Scientist: The target is a bacterial antitoxin, a ribbon-helix-helix domain protein, or possibly one domain of it. Its sequence is: MMTFKDRYLAGEVEFEAIDDYVEEWNGSDDPRTLAQFLGLNEEEEDVWIEESDEALQALLDSKK

The binder is an antibody Fv, numbered sequentially along each chain, and starts as: VH: EVQLQQSGAELVKPGSSVKISCKTSGDSNLRYFFNWVKQSHGKSLEWIGNIFLVTGSTRYNQKFKGKATLTVDKSSSTAYIQLNSLTSEDSAVYYCARNNLATYSPAGKAFAYWGQGTTLTVSS VL: DIVMTQSPASLSASVGDTVTITCRASEFINTGLTWYQQKQGGSPQLLVYAASHTADAVPSRFSGSGSGTQFSLKINRLQPEDFGTYYCQHANSDNTAFGGGTKLEIK

Computed backbone of the complex, before any changes:
């Protein structure tokens, strides 16, 4: 199953779709953490939580 | 420390409406779901619904559709529940509760933080 | 809708006893089970999440177990401050449900 990160890096979704995945995760019995569900590694999660959406987006864009 | 502060007790007449507030403070993350829970005297907890602060998206227990309306003010991190067409069966303590989606843990769906509760009494 | 069946509805025990409370889900919920403690006059407080993970600051005498549809909360060496009501919950935003509660009274 493709994660948010996989789809974003593939150009299949806009960054703003991240909140659709957050809602999907919260409405599931998936045992993974939110970061795992989104496909974020530890650095990416830290940037998202400690900095901003814009910082995470820039970090992901650097990997395209 | 995360805190949820609810508005004060309400004493109202049947047929009226009431709006209860819940304000969160103590963290900077905006990604969480406000949940509302009803507890009638001597009874179990009943989930009413939730609202995602970021999008305003709502989910309702079907039992409470038409009775409860959930809204949120994103700028103040405040959630509201409006209860309409009140009857004595609506008398209860109403809690707000939220999860913590900012943590890198499996705890993210659990209601980690609870408000103090708001007592609603509907009487003639 | 998922129904959470909690048992027993009430329980009397002495300080020092070990007690077990159970919760059954009507459908498979993996480990999506949470336990709360509610003391008289207070709000519910998180004890256990993801079936078996103890929340911060919760004494180690509390432990949760189970997966799928069958879950338990165990309290070892019961203390006077442990009396109150315990609730299980299916922690899922699309289909959240609480058990009926277990009132724990100290003999």
């Amino acid at each position: 199953m493709m994660t948010f990160k996989d789809r974003y890096l593939a150009g299949e979704v806009e960054f703003e779709a991240i909140d659709d995945y957050v809602e999907e995760w919260n409405g599931s019995d998936d045992p993974r953490t939110l970061a795992q569900f989104l496909g974020l590694n530890e650095e990416e999660e830290d940037v998202w939580i400690e900095e901003s959406d814009e910082a995470l987006q820039a970090l992901l864009d650097s990997k395209k | 420390e995360v805190q949820l502060q609810q508005s004060g007790a309400e004493l109202v007449k049947p047929g009226s409406s009431v709006k209860i507030s819940c304000k969160t403070s103590g963290d900077s993350n905006l990604r969480y779901f406000f949940n509302w829970v009803k507890q009638s005297h001597g009874k179990s907890l009943e989930w009413i619904g939730n609202i995602f602060l970021v999008t305003g998206s709502t989910r309702y227990n079907q039992k409470f559709k038409g009775k409860a309306t959930l809204t949120v003010d994103k700028s103040s991190s405040t959630a509201y529940i409006q209860l309409n067409s009140l009857t004595s069966e609506d008398s209860a303590v109403y809690y707000c509760a939220r999860n913590n989606l900012a943590t890198y843990s499996p705890a993210g769906k659990a209601f980690a933080y609870w408000g103090q509760g708001t007592t609603l009494t509907v009487s003639s | 809708d998922i129904v959470m069946t909690q048992s027993p509805a009430s329980l009397s025990a002495s300080v020092g006893d070990t007690v077990t409370i159970t919760c059954r889900a009507s459908e498979f919920i993996n480990t999506g089970l949470t336990w709360y403690q509610q003391k008289q006059g207070g709000s519910p407080q998180l004890l256990v999440y993801a079936a078996s993970h103890t929340a911060d600051a919760v004494p180690s005498r509390f432990s949760g177990s189970g997966s799928g549809t069958q879950f338990s909360l165990k309290i070892n060496r019961l203390q006077p401050e442990d009396f109150g009501t315990y609730y299980c919950q299916h922690a899922n935003s699309d289909n959240t449900a609480f058990g009926g509660g277990t009132k724990l009274e100290i003999k």

Where does it sit?

Colleague: On an acidic surface, where helices present D19, E23, W25, N26, E45, D46, W48 and D53, and a loop runs from S28 to P31. All structures and binding outcomes here are computed, not measured.

Scientist: The first design changes VH F to G at position 33 and S to T at position 57. F33 rests against the target's E23 and N26, and S57 hydrogen-bonds to E23. What happens?

Colleague: Predicted affinity is far lower, and no reliable pose emerges. Losing the ring may leave a hollow, though the threonine could contribute.

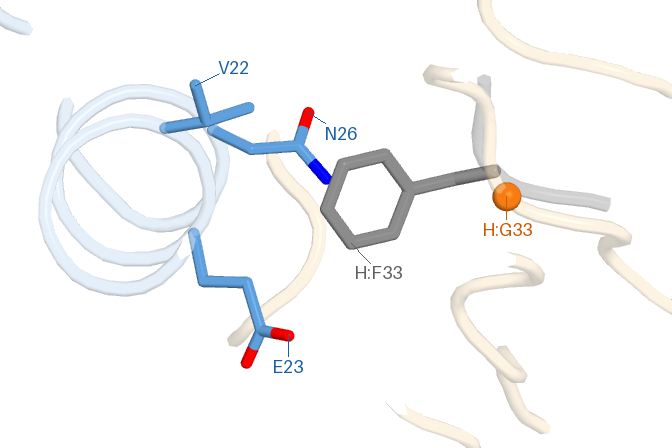
VH F33G near target V22, E23 and N26, with the old side chain gray, the new one orange and target residues blue. Dashes in these pictures mark polar contacts in a single prediction; some don't hold up in repeat predictions, and the text doesn't count them.

Scientist: What about VH F to Y at position 52 and A to N at position 107? F52 lies against target D19, V22 and E23, while A107 has no stable contact.

Colleague: The pair is predicted to strengthen binding, and this becomes the parent sequence. Y52 keeps the packing and hydrogen-bonds to D19, while VH V54 and Y104 gain contact with target D19 and D46, respectively. N107 stays clear, so the new hydroxyl is the likelier cause.

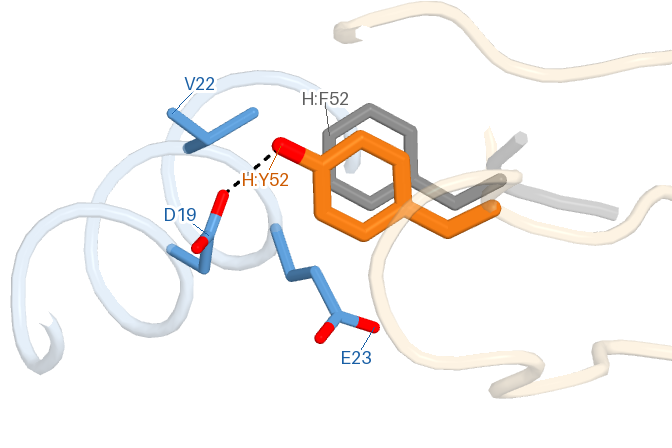
VH F52Y with target D19, V22 and E23.

Scientist: Now take VH N to D at position 99 and Y to F at position 104. N99 hydrogen-bonds to target N26. Y104 packs against E45, D46 and I49 and hydrogen-bonds to D46.

Colleague: The modelled interaction gets much weaker. D99 only grazes N26, and F104 lies against A35 and E45, without the D46 bond. VH R59 also loses its salt bridge to target E23. Adding negative charge and removing a hydroxyl could both suit this acidic surface poorly.

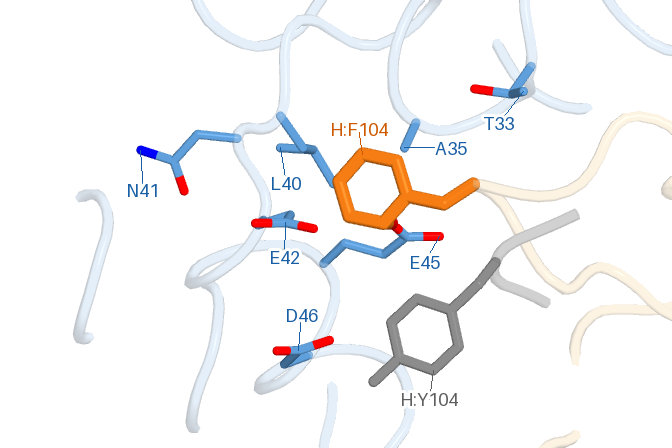
VH Y104F with target A35, E45, D46 and nearby residues.

Scientist: And VH R to Y at position 59, removing that salt bridge, with Y to R at position 104, replacing the ring beside target D46?

Colleague: Predicted affinity is lower. R104 forms salt bridges with E45 and D46, but Y59 makes no lasting contact, and VH N99 and K109 lose hydrogen bonds. The new charge pairs apparently cannot cover those losses.

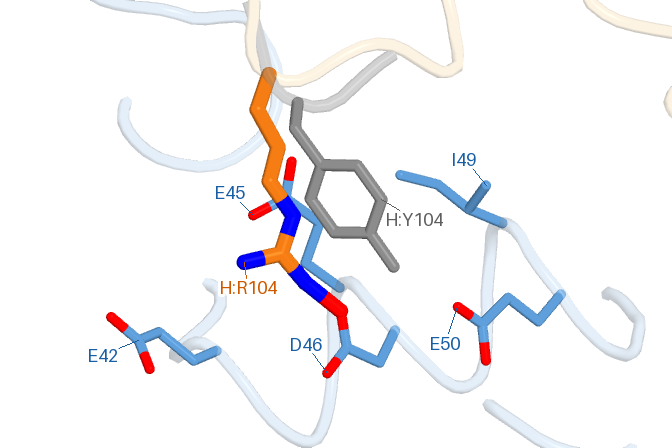
VH Y104R with target E45, D46, I49 and E50.

Scientist: Suppose VH has F to L at position 33, against target E23 and N26, and G to A at position 108, which just brushes W25 and N26.

Colleague: That is predicted to be very damaging. L33 reaches N26 but not E23. A108 meets W25, while VH L101 loses it, and VH R59 and N99 lose their bonds. Both designs replacing F33 fare badly, suggesting its broad ring matters, though neither isolates it.

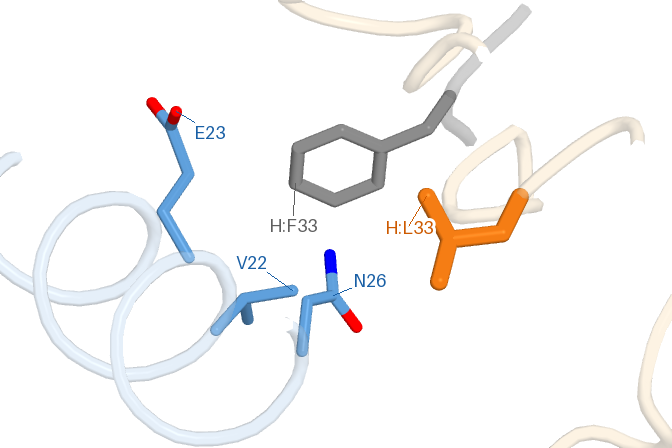
VH F33L with target V22, E23 and N26.

Scientist: How about VH N to S at position 50 and Y to W at position 52? N50 has no regular contact, while Y52 bonds to target D19 and covers D19, V22 and E23.

Colleague: They are predicted to weaken binding greatly. S50 stays out of contact. W52 still hydrogen-bonds to D19 but stops packing against it, and VH T55 loses its bond to E23. The larger ring may disturb its neighbours.

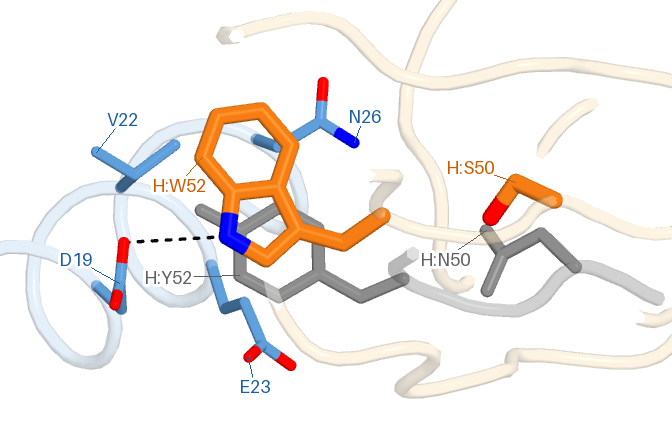
VH Y52W and N50S with target D19, V22, E23 and N26.

Scientist: Consider VH S to D at position 57, the serine bonded to target E23, and S to K at position 105, which has no consistent contact.

Colleague: The modelled interaction gets weaker. D57 puts negative charge beside E23, VH R59 loses its salt bridge, and K105 merely skims target T33. Repulsion is the likely problem.

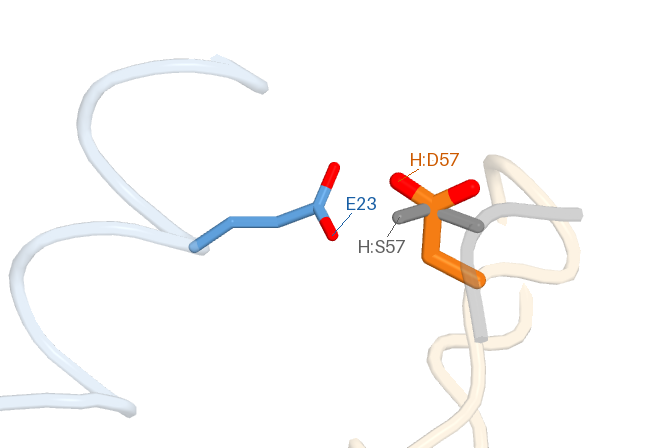
VH S57D with target E23.

Scientist: What of S to T at position 105 in VH, with A to S at position 91 in VL? S105 is clear of the target, and A91 grazes its S28.

Colleague: Binding is predicted to weaken. T105 hardly reaches T33, and S91 has no stable contact. VL N92 and S93 lose bonds to the target backbone at S28 and G27, perhaps because their loop shifts.

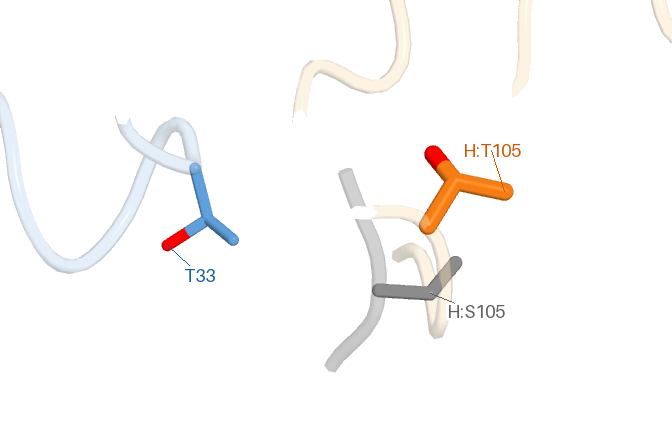
VH S105T with target T33.

Scientist: Next come VH S to N at position 57 and A to L at position 102. S57 bonds to target E23, and A102 only brushes I49.

Colleague: Predicted affinity is higher, so both join the parent sequence. N57 keeps the hydrogen bond and also packs against E23, while L102 settles against W48. A longer neutral donor and a larger hydrophobic group plausibly fit better, but their contributions cannot be separated.

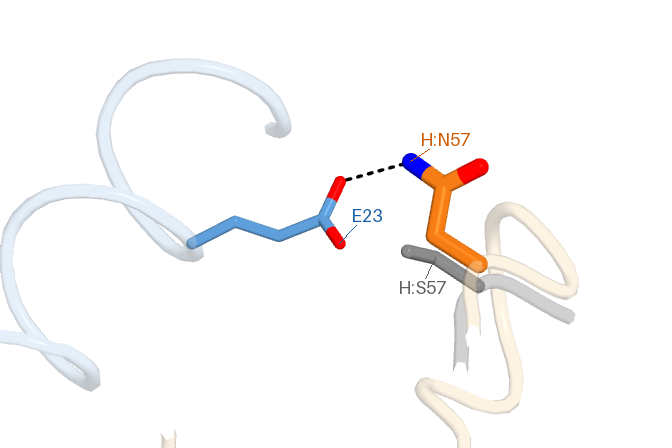
VH S57N with target E23.

Scientist: Then VH N to Y at position 57, beside target E23, and K to Y at position 109? K109 packs against W25 and N26 and bonds to the backbone of W25, S28 and D30.

Colleague: Predicted affinity falls sharply, with no trustworthy pose. Tyrosine probably cannot replace lysine's ammonium group among those backbone carbonyls, and bulk at 57 may add strain.

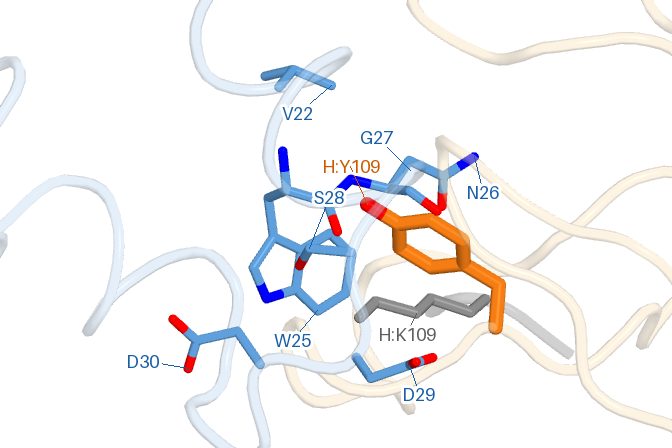
VH K109Y laid onto the parent's pose, with target W25, N26, S28, D30 and nearby residues.

Scientist: Take R to Q at position 31 in VH and I to T at position 29 in VL. R31 forms salt bridges with target D19 and D53 and leans on W48. I29 scarcely touches target D29.

Colleague: This is predicted to be damaging. Q31 keeps W48 and hydrogen-bonds to D53, but the salt bridges go. T29 remains marginal, so the lost charge is the likelier explanation.

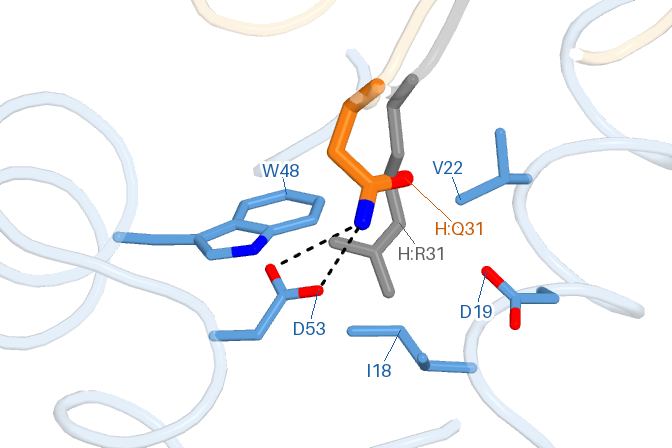
VH R31Q with target D19, W48 and D53.

Scientist: What about G to T at position 108 in VH, near target W25 and N26, and S to G at position 93 in VL? S93 hydrogen-bonds with N26 and G27 and packs against N26.

Colleague: The pair is predicted to be tolerated, with little change, and the parent sequence stays. T108 only grazes W25. G93 retains just the backbone-to-backbone bond with N26, suggesting the serine side chain is dispensable, unless T108 compensates.

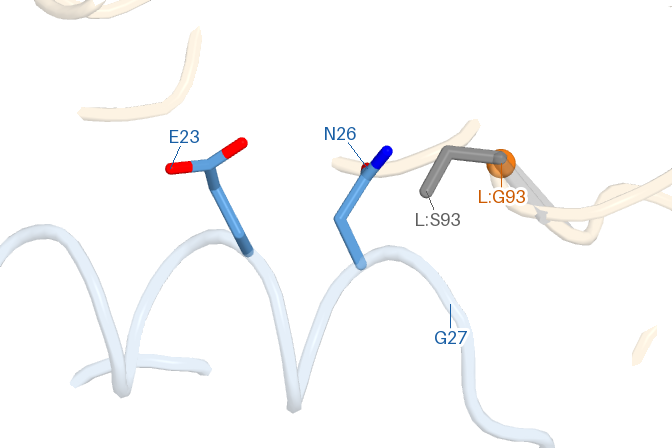
VL S93G with target E23, N26 and G27.

Scientist: And VH Y to N at position 52, the ring across target D19, V22 and E23, with L to I at position 102, against W48?

Colleague: Predicted affinity drops. N52 hydrogen-bonds to E23 but gives up the packing and the D19 bond, while I102 touches W48 and I49. A small amide probably cannot cover this helix as the ring does.

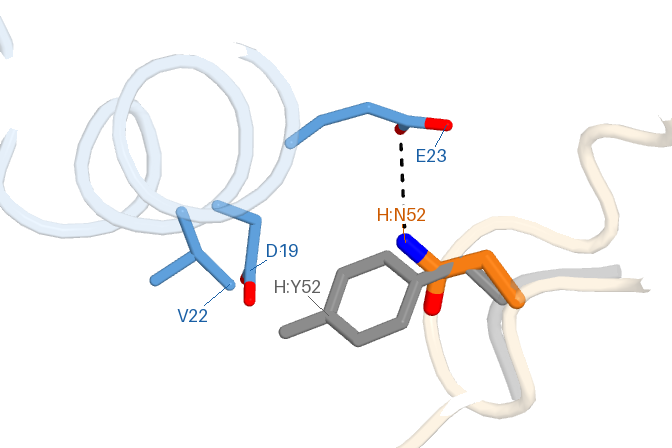
VH Y52N with target D19, V22 and E23.

Scientist: Suppose that same VH mutation, L to I at position 102, accompanies N to D at position 57, whose amide bonds to target E23.

Colleague: The modelled interaction gets far weaker. I102 again meets W48 and I49, while D57 sets like charges together at E23. Repulsion fits both aspartate designs, but isoleucine may also cost something.

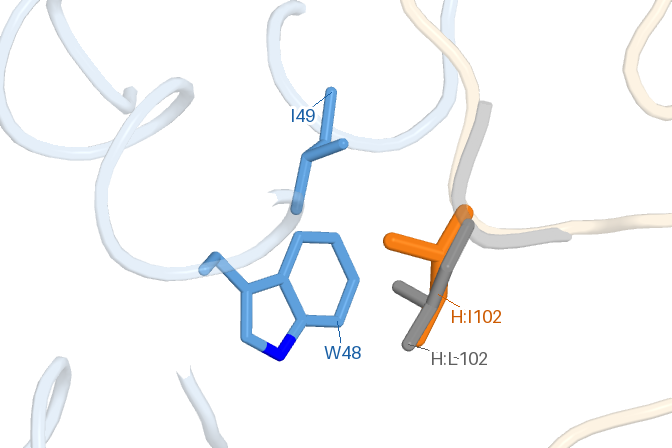
VH L102I with target W48 and I49.

Scientist: Now VH T to L at position 103 and G to M at position 108. T103 brushes target E45 and I49, and G108 brushes W25 and N26.

Colleague: These are predicted to weaken binding. L103 hardly touches E45, and M108 hardly touches W25. The contacts do not explain the decline.

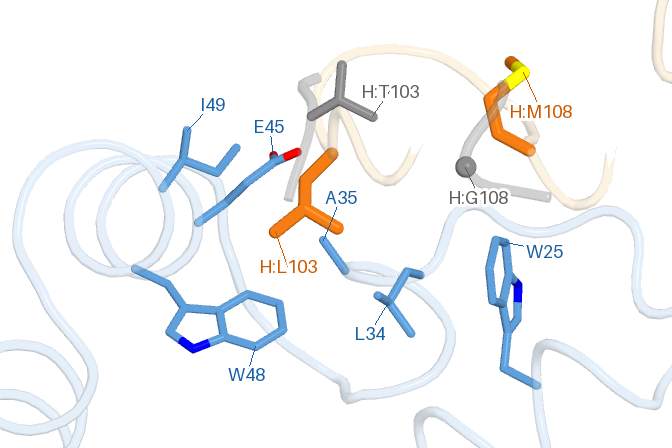
VH T103L and G108M with target W25, E45, I49 and nearby residues.

Scientist: How about VH V to D at position 54 and N to H at position 57? V54 rests on target D19, and N57 bonds to and packs against E23.

Colleague: Predicted affinity is lower. H57 preserves both interactions with E23, whereas D54 presses a carboxylate against D19, making repulsion the more plausible cause.

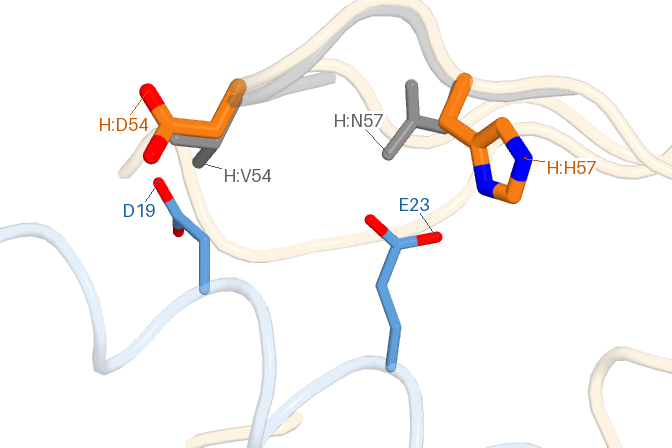
VH N57H and V54D with target D19 and E23.

Scientist: Consider L to F at position 102 in VH, against target W48, and N to H at position 92 in VL. N92 packs against G27 and S28 and bonds to D29 and the G27 backbone.

Colleague: The modelled interaction gets weaker. F102 touches W48 and I49. H92 keeps the backbone bond but loses the bond to D29, and VL H90, S93 and D94 lose packing. Histidine may fit this loop less well, though F102 could share responsibility.

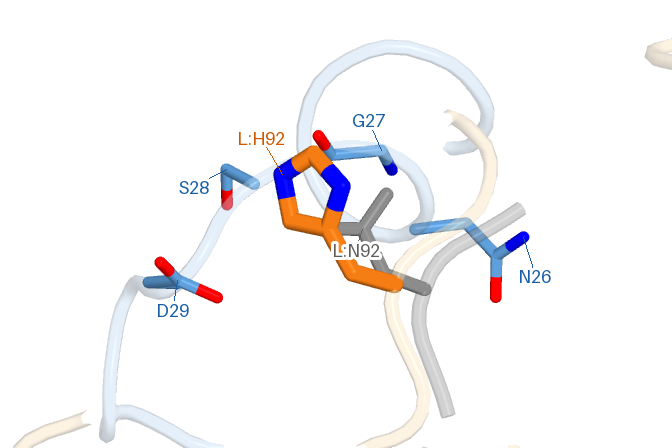
VL N92H with target N26, G27, S28 and D29.

Scientist: And VH Y to W at position 52, at target D19, V22 and E23, with L to Y at position 102, on W48?

Colleague: That is predicted to be severely damaging. Y102 stays on W48, but W52 loses D19, and VH T55 and N57 lose interactions with E23. Both tryptophan designs disrupt T55's bond, suggesting the ring is too large.

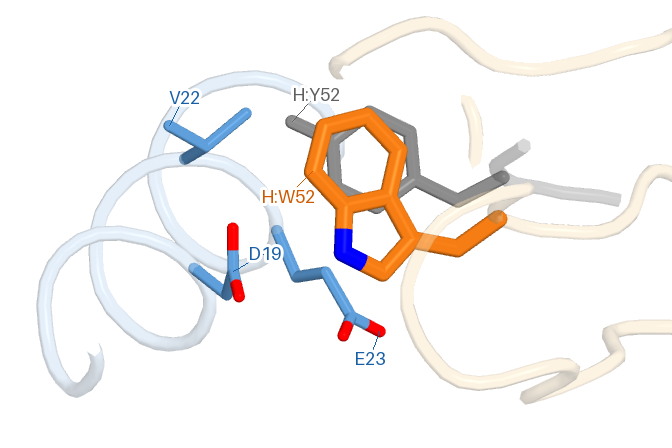
VH Y52W with target D19, V22 and E23.

Scientist: Which design is best overall?

Colleague: The parent sequence carrying VH Y52, N57, L102 and N107, whose predicted affinity is far higher than at the start and whose modelled interface is confident: VH: EVQLQQSGAELVKPGSSVKISCKTSGDSNLRYFFNWVKQSHGKSLEWIGNIYLVTGNTRYNQKFKGKATLTVDKSSSTAYIQLNSLTSEDSAVYYCARNNLLTYSPNGKAFAYWGQGTTLTVSS VL: DIVMTQSPASLSASVGDTVTITCRASEFINTGLTWYQQKQGGSPQLLVYAASHTADAVPSRFSGSGSGTQFSLKINRLQPEDFGTYYCQHANSDNTAFGGGTKLEIK

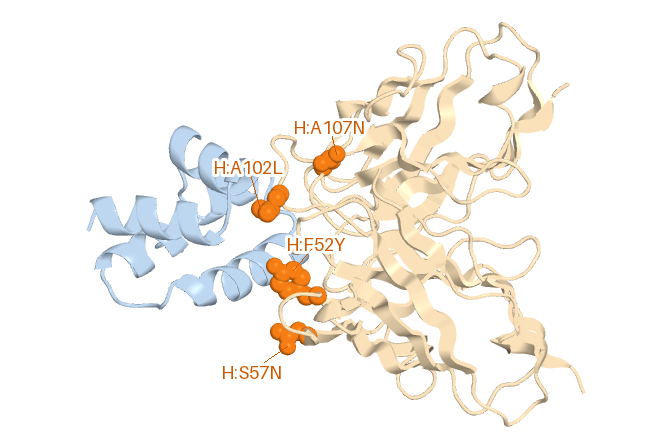
The final complex, with the target pale blue, the binder pale orange and side chains differing from the start as orange spheres.

Scientist: So what does this target want?

Colleague: The predictions favor positive charges and hydrogen-bond donors facing its acids: VH R31 at D19 and D53, and VH T55, N57 and R59 around E23. They favor rings at VH F33, Y52 and Y104, with the tyrosine hydroxyls bonding to target acids, and leucines at VH 101 and 102 against target W25 and W48. VH N99 holds target N26, while VH K109 and VL H90, N92 and the S93 backbone engage the stretch from W25 to D30.

They disfavor aspartate at VH 54, 57 or 99, smaller residues at VH 33, and tryptophan or asparagine at VH 52. Extra contact with target I49 from VH 102 never accompanies a predicted gain. Since the mutations come in pairs, each single-position preference remains an inference.